The surface this antibody Fv covers is a run of β-strands, with a little adjoining loop, on a WYL domain-containing protein from a Tissierellia bacterium. It mixes charged side chains, hydrophobic ones and accessible backbone. Every structure and every shift in binding described here comes from computation, and none has been checked at the bench.

Target sequence: MKVVAKPIEVLAVFSTDGNIRPYRFRVESQNHMQMIRVDRVICVEEERVAGIHAIHFDCRSRINDQEVMYQLRYQTHDCRWILFKI

Starting binder: VH: QVQLVQSGAEVKKPGSSVKVSCKASGGLLRYHALGWVRQAPGQGLEWVGSVSWNTLKTNYARKFQGRVTITADKSSNIAYMELTSLRFEDTAVYYCARITLVFDLVRGRTYLSDMRVWGQGTTVTVSS VL: QSALTQPPSASGSPGQSVTISCTGTYNDIGKLDSVSWYQQHAGKVPKLMIFEVSWRHSGVPDRFSGSKSGNTASLTVSGLQAEDEADYYCSSFDFDTGNIVFGGGTKLTVL

Structure prediction before any mutation:
């Protein structure tokens, strides 16, 4: 996977059990917003790096007839989502 | 890196109970389950059951239903497996493992998937 | 709940390919993409090799590959090496019970 660290907009559910589940996100590419549906979340890890608490979501989606793995990160203190690697 | 450290070996008499602990360190378990897998001498891996960390929901293999209780203490990051009415055939190495939860958002399903991190195992010997 | 069926043994010479089968039912292997494969050397803790049917865990050589067709999953070890001699277990999620089920294990011998 390749690190891209791109800020994104995410539609997510914050469940009553405290879990966060990303459903879809938008990423800017060449002046166009591309919508990507999260098909599966296959691993969730909580990490603290340099004092920054983030939740890492390893995801899969079918994009253009290909299965693509990628990682989303939610920085909990700043409430920011990042498409970190593809 | 998450590490799982289990309690030490146990020697028990038939009819008694054993409680094995599994402490997680180096990470949070909120989006995972803790599972228990045993292996009798010369035998294969056998599923015992699991507890989902955030919800504390349990699943027990039918074979152990009624004899096993799996619990988790979120504050200490310790999971426990208690097996009662011990028999000679319960002699085994008992492993804890961190289980990946997969969220299939297309189908609206969550399932237990794989065990990437394993404890060192706890030998339980049942003898008279 | 029922165990998944694996051959009890498999063998090959160095450099050959060996395929280990794992047969379950519609409600486990057939229905979901939750098949995993574990390698266990004698006296050691099991090690995850393949998850989600076909995805290699970090650090697993490319010569290990997984697939499934219907209710049968397969692990293929190509370019067989001496260190591949171990016991191999498949597992799957069982939709009906909510539990993991394991295969009986396959002892792989490198001749």
């Amino acid at each position: 996977m390749k690190v891209v660290a791109k800020p994104i907009e995410v539609l997510a559910v914050f469940s009553t059990d405290g879990n966060i589940r990303p459903y879809r996100f938008r990423v800017e590419s060449q002046n166009h917003m591309q919508m990507i549906r999260v098909d599966r979340v296959i691993c969730v890890e909580e990490e603290r790096v340099a004092g920054i608490h983030a939740i890492h979501f390893d995801c899969r989606s079918r994009i253009n007839d290909q299965e693509v793995m990628y990682q989303l990160r939610y920085q909990t203190h700043d409430c920011r989502w990042i498409l970190f690697k593809i | 890196q998450v590490q799982l450290v289990q309690s030490g070996a146990e020697v028990k008499k038939p009819g008694s109970s054993v409680k094995v602990s599994c402490k997680a360190s180096g990470g949070l378990l909120r989006y995972h389950a803790l599972g228990w897998v045993r292996q009798a001498p010369g035998q294969g891996l056998e599923w015992v059951g699991s507890v989902s960390w955030n919800t504390l929901k349990t699943n027990y293999a039918r074979k152990f239903q009624g004899r096993v209780t799996i619990t988790a203490d979120k504050s200490s990051n310790i999971a426990y497996m208690e097996l009662t009415s011990l028999r000679f055939e319960d002699t085994a190495v008992y492993y804890c493992a961190r289980i990946t939860l997969v969220f299939d958002l297309v189908r609206g399903r969550t399932y237990l998937s794989d065990m990437r991190v394993w404890g060192q195992g706890t030998t339980v010997t049942v003898s008279s | 709940q029922s165990a998944l069926t694996q051959p009890p043994s498999a063998s090959g010479s160095p450099g050959q390919s060996v395929t280990i089968s794992c047969t379950g039912t519609y409600n486990d292997i057939g229905k979901l993409d939750s098949v995993s494969w574990y390698q266990q050397h004698a006296g050691k803790v099991p090690k995850l090799m393949i998850f989600e049917v076909s995805w290699r865990h970090s650090g697993v050589p490319d010569r290990f590959s997984g697939s499934k067709s219907g209710n049968t999953a397969s692990l293929t070890v190509s370019g067989l090496q001496a260190e591949d001699e171990a016991d191999y277990y498949c597992s799957s999620f069982d939709f009906d019970t909510g539990n993991i089920v394991f295969g009986g294990g396959t002892k792989l011998t490198v001749l």

Numbering runs sequentially along each chain. Binder residues carry VH or VL, and all others belong to the target. At the start, CDR-H3 lies along the stretch from Val38 to Cys43, CDR-H1 sits by Asn19, Val44 and Glu46, and CDR-L2 faces Arg40, Arg60 and Met69. Each mutant is compared with the parent, the best design so far.

Is VL F51L predicted to hurt or help binding?

Result: Neither, and the parent stays. VL Phe51, a framework residue, only grazes Ile42, and leucine makes no lasting contact. In this parent the ring seems to contribute little.

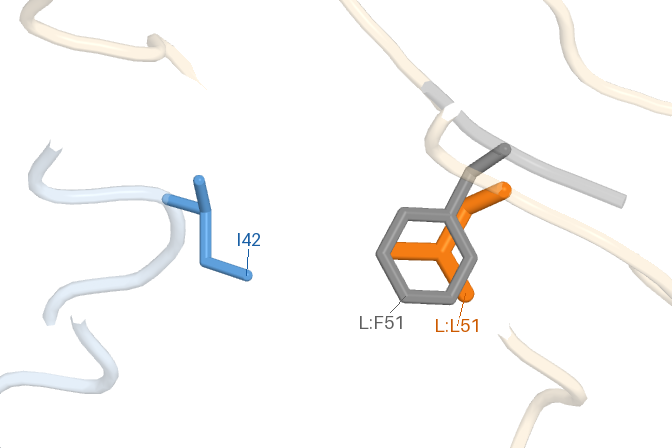
VL F51L beside Ile42, with the old side chain gray, the new one orange and target residues blue. Only one of the repeated predictions is pictured each time, with dashes for its possible hydrogen bonds; the text counts only contacts that most of the models share.

Imagine a binder that differs from the parent only by VH V102L. How would its predicted affinity compare?

Result: Roughly unchanged, so it is set aside. Both residues rest against Arg40 and Ile42 from CDR-H3, and the extra carbon finds no new partner. A few contacts elsewhere lapse, including the salt bridge from VH Arg30 to Glu46, at no evident net cost.

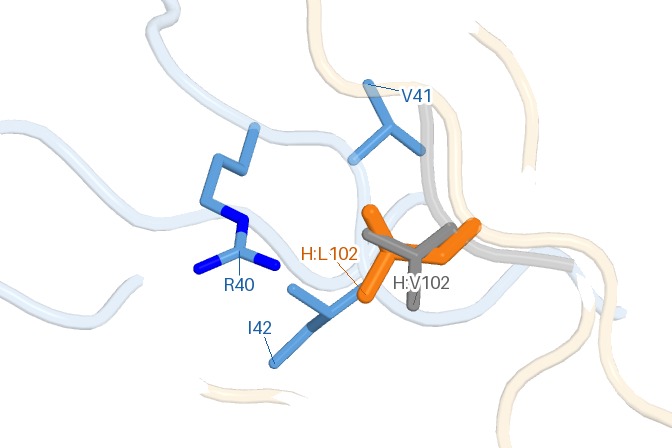
VH V102L with Arg40, Val41 and Ile42.

Is predicted binding enhanced by VH T100N?

Result: Yes, and this mutant becomes the parent. Threonine and asparagine both lie against Cys43 from CDR-H3, so the contacts do not explain the gain.

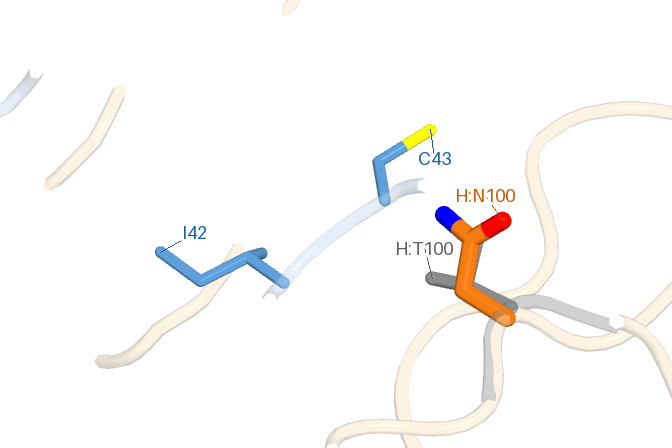
VH T100N with Ile42 and Cys43.

Do VH L28D, R30V, R98N and N100I together hurt or help in the model?

Result: They hurt badly, and are dropped. The mutant cannot be placed on the target with confidence, so only the old contacts can guide us. VH Arg30 and VH Arg98 form salt bridges to Glu46 and Glu45, VH Leu28 leans on Glu46, and VH Asn100 on Cys43. Removing positive charge while adding a carboxylate near these glutamates is plausibly unfavorable, but no single mutation can be blamed.

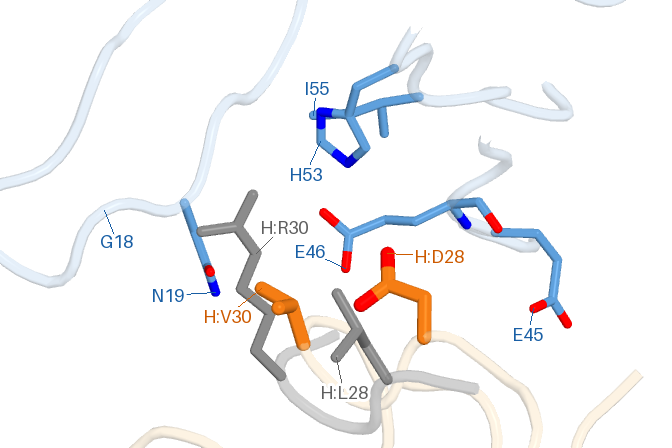
VH R30V and L28D, overlaid on the parent's pose, near Gly18, Asn19, Glu45 and Glu46.

Suppose the only change is VH R30Q. Where does the predicted affinity land?

Result: About level with the parent, which stays. In CDR-H1, arginine pairs with Glu46 and hydrogen-bonds to the Gly18 backbone. Glutamine trades these for a hydrogen bond to Asn19, which suggests that a neutral polar group can stand in for the charge.

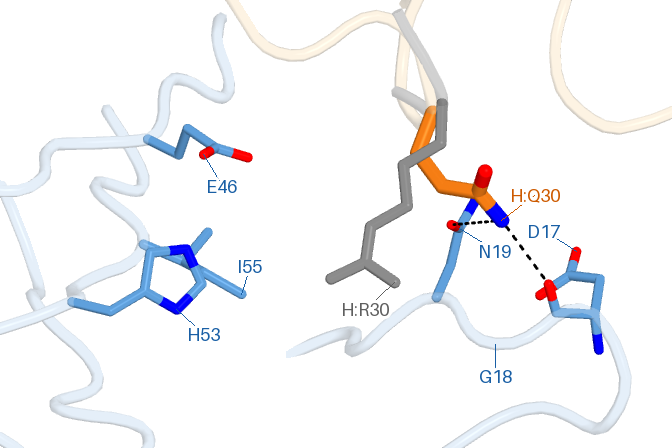
VH R30Q with Gly18, Asn19 and Glu46.

Does VH L105Q enhance computed binding?

Result: Yes, and it is carried forward. Leucine, in CDR-H3, touches Tyr23, Arg37 and Asp39 and makes a main-chain hydrogen bond with Asp39. Glutamine keeps that bond and the Tyr23 contact, and adds hydrogen bonds to the backbone of Pro22 and Val38. Its amide probably satisfies polar groups that a hydrocarbon can only cover.

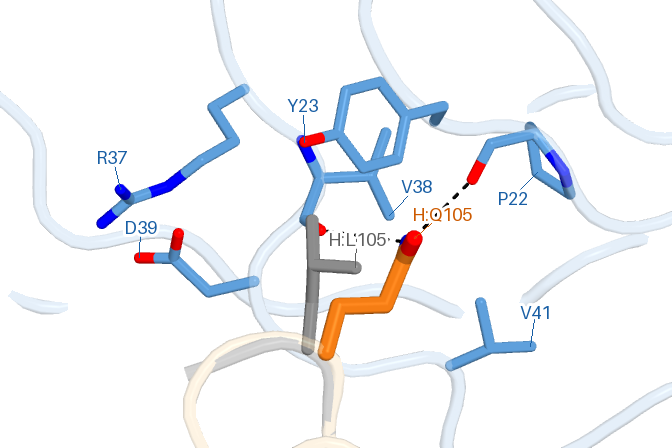
VH L105Q with Pro22, Tyr23, Val38 and Asp39.

Would VL D33I be expected to help or hurt?

Result: Neither, so the aspartate remains. This CDR-L1 residue forms a salt bridge with Arg60, whereas isoleucine merely brushes Arg40. The bridge appears dispensable, perhaps because VL Glu52 also pairs with Arg60.

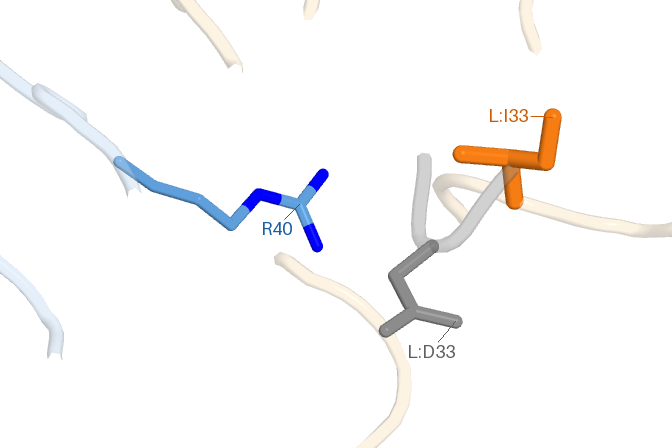
VL D33I near Arg40, with the parent overlaid on the mutant's pose.

Picture the parent with just VH L101G. How does its modelled affinity compare?

Result: Lower, and the leucine is kept. Either residue is only in faint contact with Val41 and Ile42, so the effect is probably indirect. Glycine may loosen CDR-H3, and the mutant does lose the salt bridges from VH Asp104 to Arg40 and from VH Arg30 to Glu46.

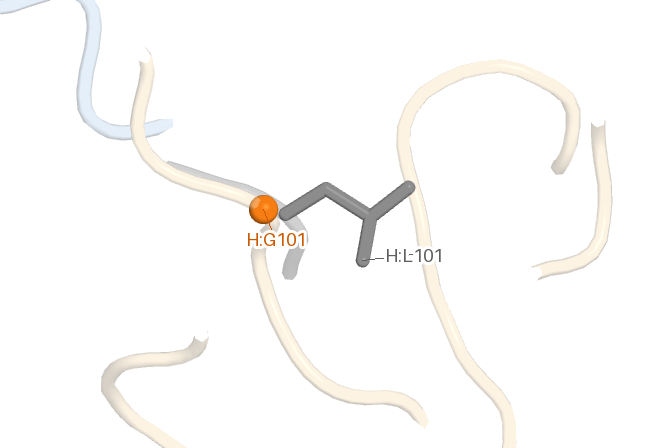
VH L101G, with no target residue near enough to be drawn.

Is binding predicted to improve with VH F103L?

Result: No, it is essentially unaltered, and the parent stands. Leucine preserves this CDR-H3 position's contact with Arg21 and its main-chain hydrogen bond to Val41, and also nestles against Val41. An aromatic ring seems unnecessary here.

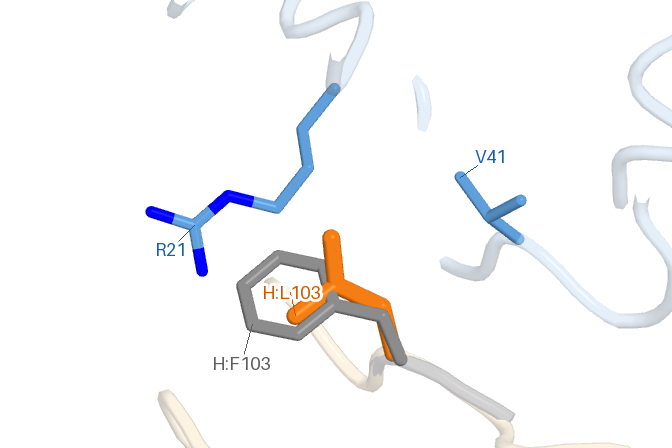
VH F103L with Arg21 and Val41.

Does VH D104H hurt or help predicted binding?

Result: It hurts, and is discarded. The CDR-H3 aspartate forms a salt bridge with Arg40. Histidine still touches that arginine and hydrogen-bonds to it, but a mostly neutral ring is likely a poorer partner than a carboxylate. VH Val106 also loses touch with Asp39, and a new bridge from VL Asp33 to Arg40 does not make up the difference.

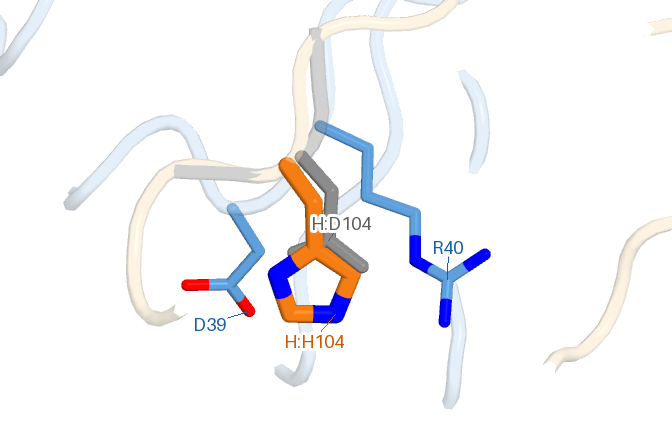
VH D104H with Asp39 and Arg40.

Imagine VH R30Q and F103V made together. How would the predicted affinity compare?

Result: Higher, giving a new parent. VH Gln30 gives up the Glu46 salt bridge but hydrogen-bonds to Asn19 and the Gly18 backbone. VH Val103 loses the ring's contact with Arg21 and keeps the main-chain bond to Val41. Valine favors extended backbone, which may suit this strand-like pairing. R30Q alone was neutral in an earlier parent, but F103V is never tested alone, so the credit goes to the pair.

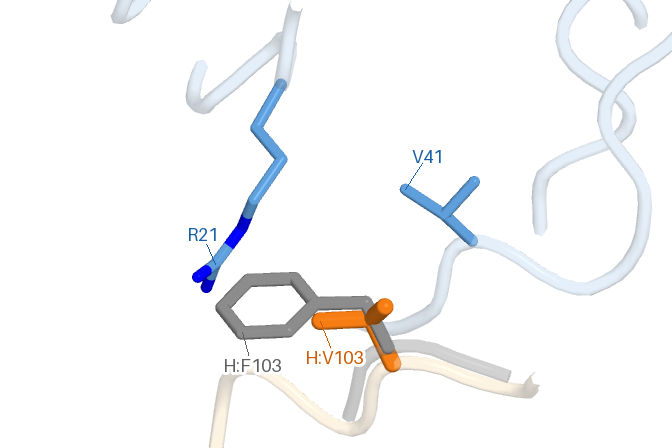
VH F103V with Arg21 and Val41.

Is modelled binding enhanced by combining VH L34M, N54K, L101I and Y111F?

Result: Yes, and all four pass into the parent. In CDR-H2, VH Lys54 turns a hydrogen bond with Asp17 into a salt bridge. In CDR-H3, VH Phe111 lies against Arg40, where tyrosine offered a hydrogen bond, and VH Ile101 stays at the fringe of Val41 and Ile42. Position 34 in CDR-H1 has no lasting target contact either way. Elsewhere, VH Val102 gains contact with Arg40, while VH Gln30 loses its hydrogen bonds. The new charge pair is an attractive explanation, but it is not isolated.

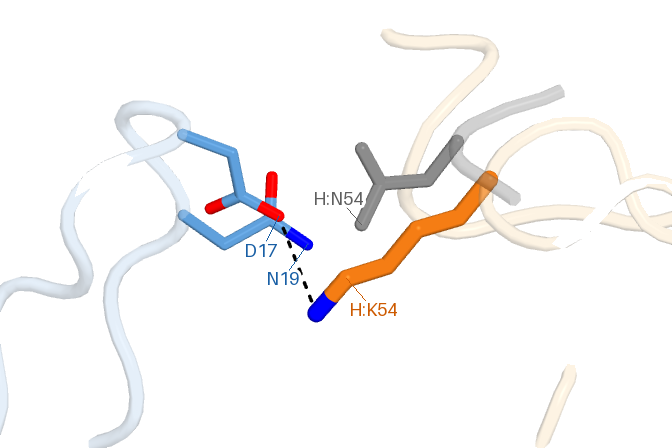
VH N54K with Asp17 and Asn19.

Are VH G27P, Y31R and D114E, together with VL F51V, predicted to help or hurt?

Result: They hurt severely, and the parent stays. VH Arg31 keeps the tyrosine's contacts with Asn19, Val44 and the Ile20 backbone, and VH Pro27 moves against Glu46. However, neighboring VH His32 loses its hydrogen bond to the Val44 backbone. VL Val51 only skims Ile42, where phenylalanine in this parent sits against Ile42 and Met69, and VH Glu114 remains peripheral. A distorted CDR-H1 and thinner hydrophobic packing could both contribute, though the mutations cannot be separated.

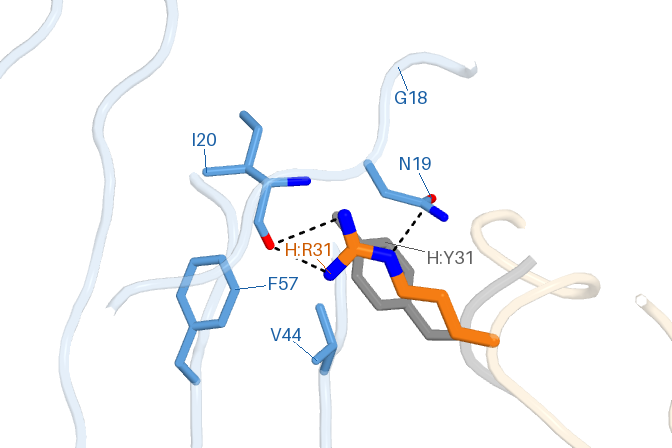
VH Y31R with Asn19, Ile20 and Val44.

Take the parent and make only VH Q105L. What happens to the computed affinity?

Result: It falls, so glutamine stays. Leucine retains the Tyr23 contact and the main-chain bond to Asp39, but cannot hydrogen-bond to the backbone of Pro22 and Val38. The swap has now favored glutamine in both directions and in different parents, which is good evidence that the amide matters.

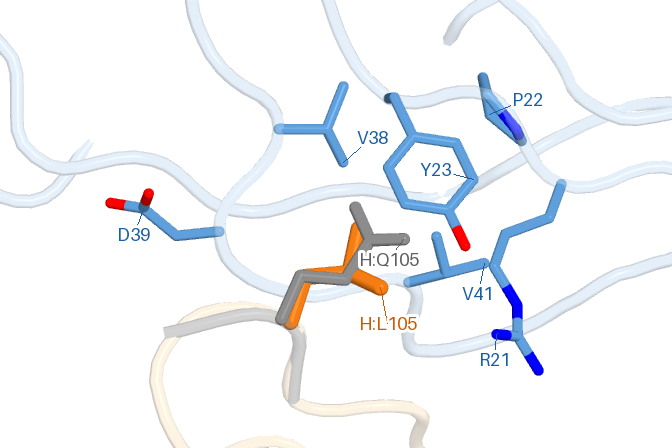
VH Q105L with Pro22, Tyr23, Val38 and Asp39.

Does VH G108D strengthen predicted binding?

Result: No, it is essentially unchanged, and the mutation is not kept. This CDR-H3 glycine has no stable target contact, and aspartate only just reaches Arg21, without forming a salt bridge. Having an opposite charge nearby seems not to be enough.

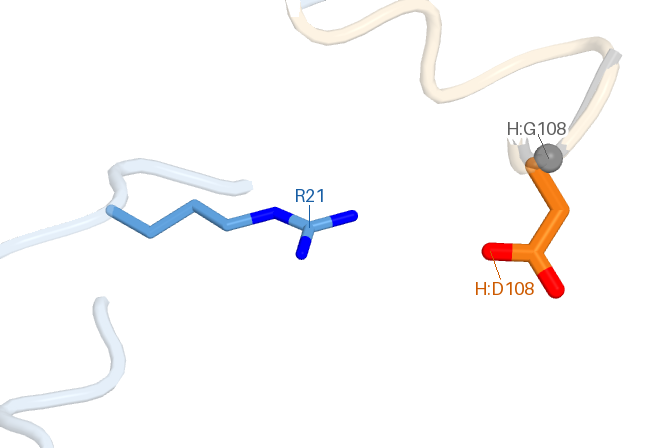
VH G108D near Arg21.

Would VH R98Y, D104G and F111K, along with VL E52L, be expected to hurt or help?

Result: They hurt greatly, and are rejected. No reliable binding arrangement emerges. In the parent, VH Arg98 pairs with Glu45, VH Asp104 with Arg40, and VL Glu52 with Arg40 and Arg60, while VH Phe111 rests on Arg40. The mutant strips away these charge partners and puts a lysine where it could repel Arg40. That is a likely cause, though each mutation's share is unknown.

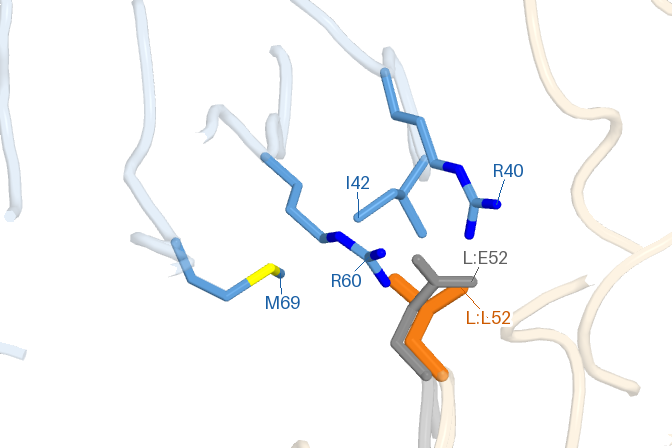
VL E52L, overlaid on the parent's pose, with Arg40, Ile42, Arg60 and Met69.

Consider a binder differing only by VL E52D. How would its predicted affinity compare?

Result: Lower, so the glutamate is retained. Aspartate at this CDR-L2 position still bridges to Arg40 and Arg60, but loses the contact with Ile42, and new contacts from VL Trp55 and VH Gln30 do not compensate. Glutamate's extra methylene probably supplies packing and a more comfortable reach.

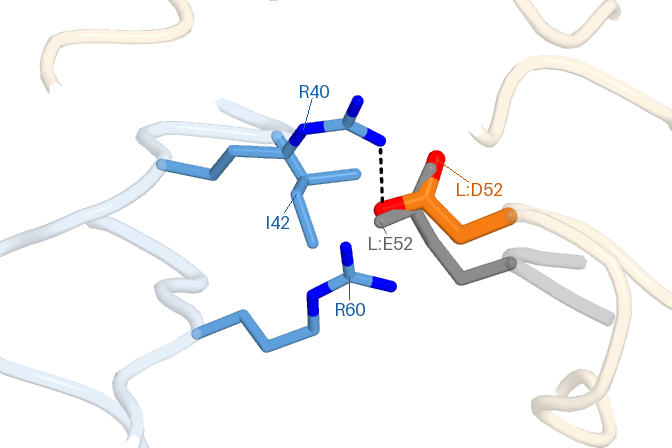
VL E52D with Arg40, Ile42 and Arg60.

The best design overall carries VH R30Q, L34M, N54K, T100N, L101I, F103V, L105Q and Y111F, with VL unchanged. It is predicted to bind far better than the starting design, and its interface is modelled with confidence.

Final binder: VH: QVQLVQSGAEVKKPGSSVKVSCKASGGLLQYHAMGWVRQAPGQGLEWVGSVSWKTLKTNYARKFQGRVTITADKSSNIAYMELTSLRFEDTAVYYCARINIVVDQVRGRTFLSDMRVWGQGTTVTVSS VL: QSALTQPPSASGSPGQSVTISCTGTYNDIGKLDSVSWYQQHAGKVPKLMIFEVSWRHSGVPDRFSGSKSGNTASLTVSGLQAEDEADYYCSSFDFDTGNIVFGGGTKLTVL

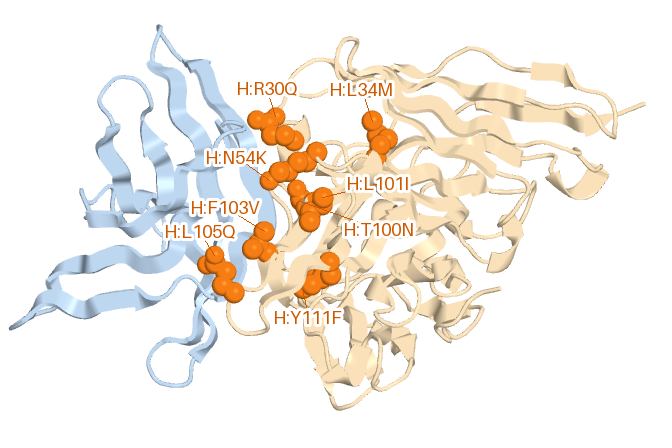
The whole final complex, with the target pale blue, the binder pale orange and side chains that differ from the start as orange spheres.

So what does this target want from a binder? The predictions favor a CDR-H3 that runs along its strand, with main-chain hydrogen bonds from VH Val103 to Val41 and from VH Gln105 to Asp39. The best-supported side chain is that glutamine, whose amide reaches the backbone of Pro22 and Val38. Around Arg40 and Arg60, they favor well-placed carboxylates: aspartate at VH 104 and the longer glutamate at VL 52. They also prefer asparagine to threonine at VH 100, beside Cys43, and an aliphatic residue to glycine at VH 101.

Other features of the modelled interface are less directly tested. VH Val102 and VL Phe51 cover Ile42, VH Phe111 lies against Arg40, and VH Tyr31 and VH His32 hold the backbone of Ile20 and Val44. VH Lys54, VH Arg98 and VH Arg116 meet Asp17, Glu45 and Asp58, respectively. The salt bridges from VH 30 and VL 33 appear optional, and VH 103 needs no ring.

The predictions argue against leucine at VH 105, glycine at VH 101, histidine at VH 104, a shortened acid at VL 52, and removing several charge partners at once.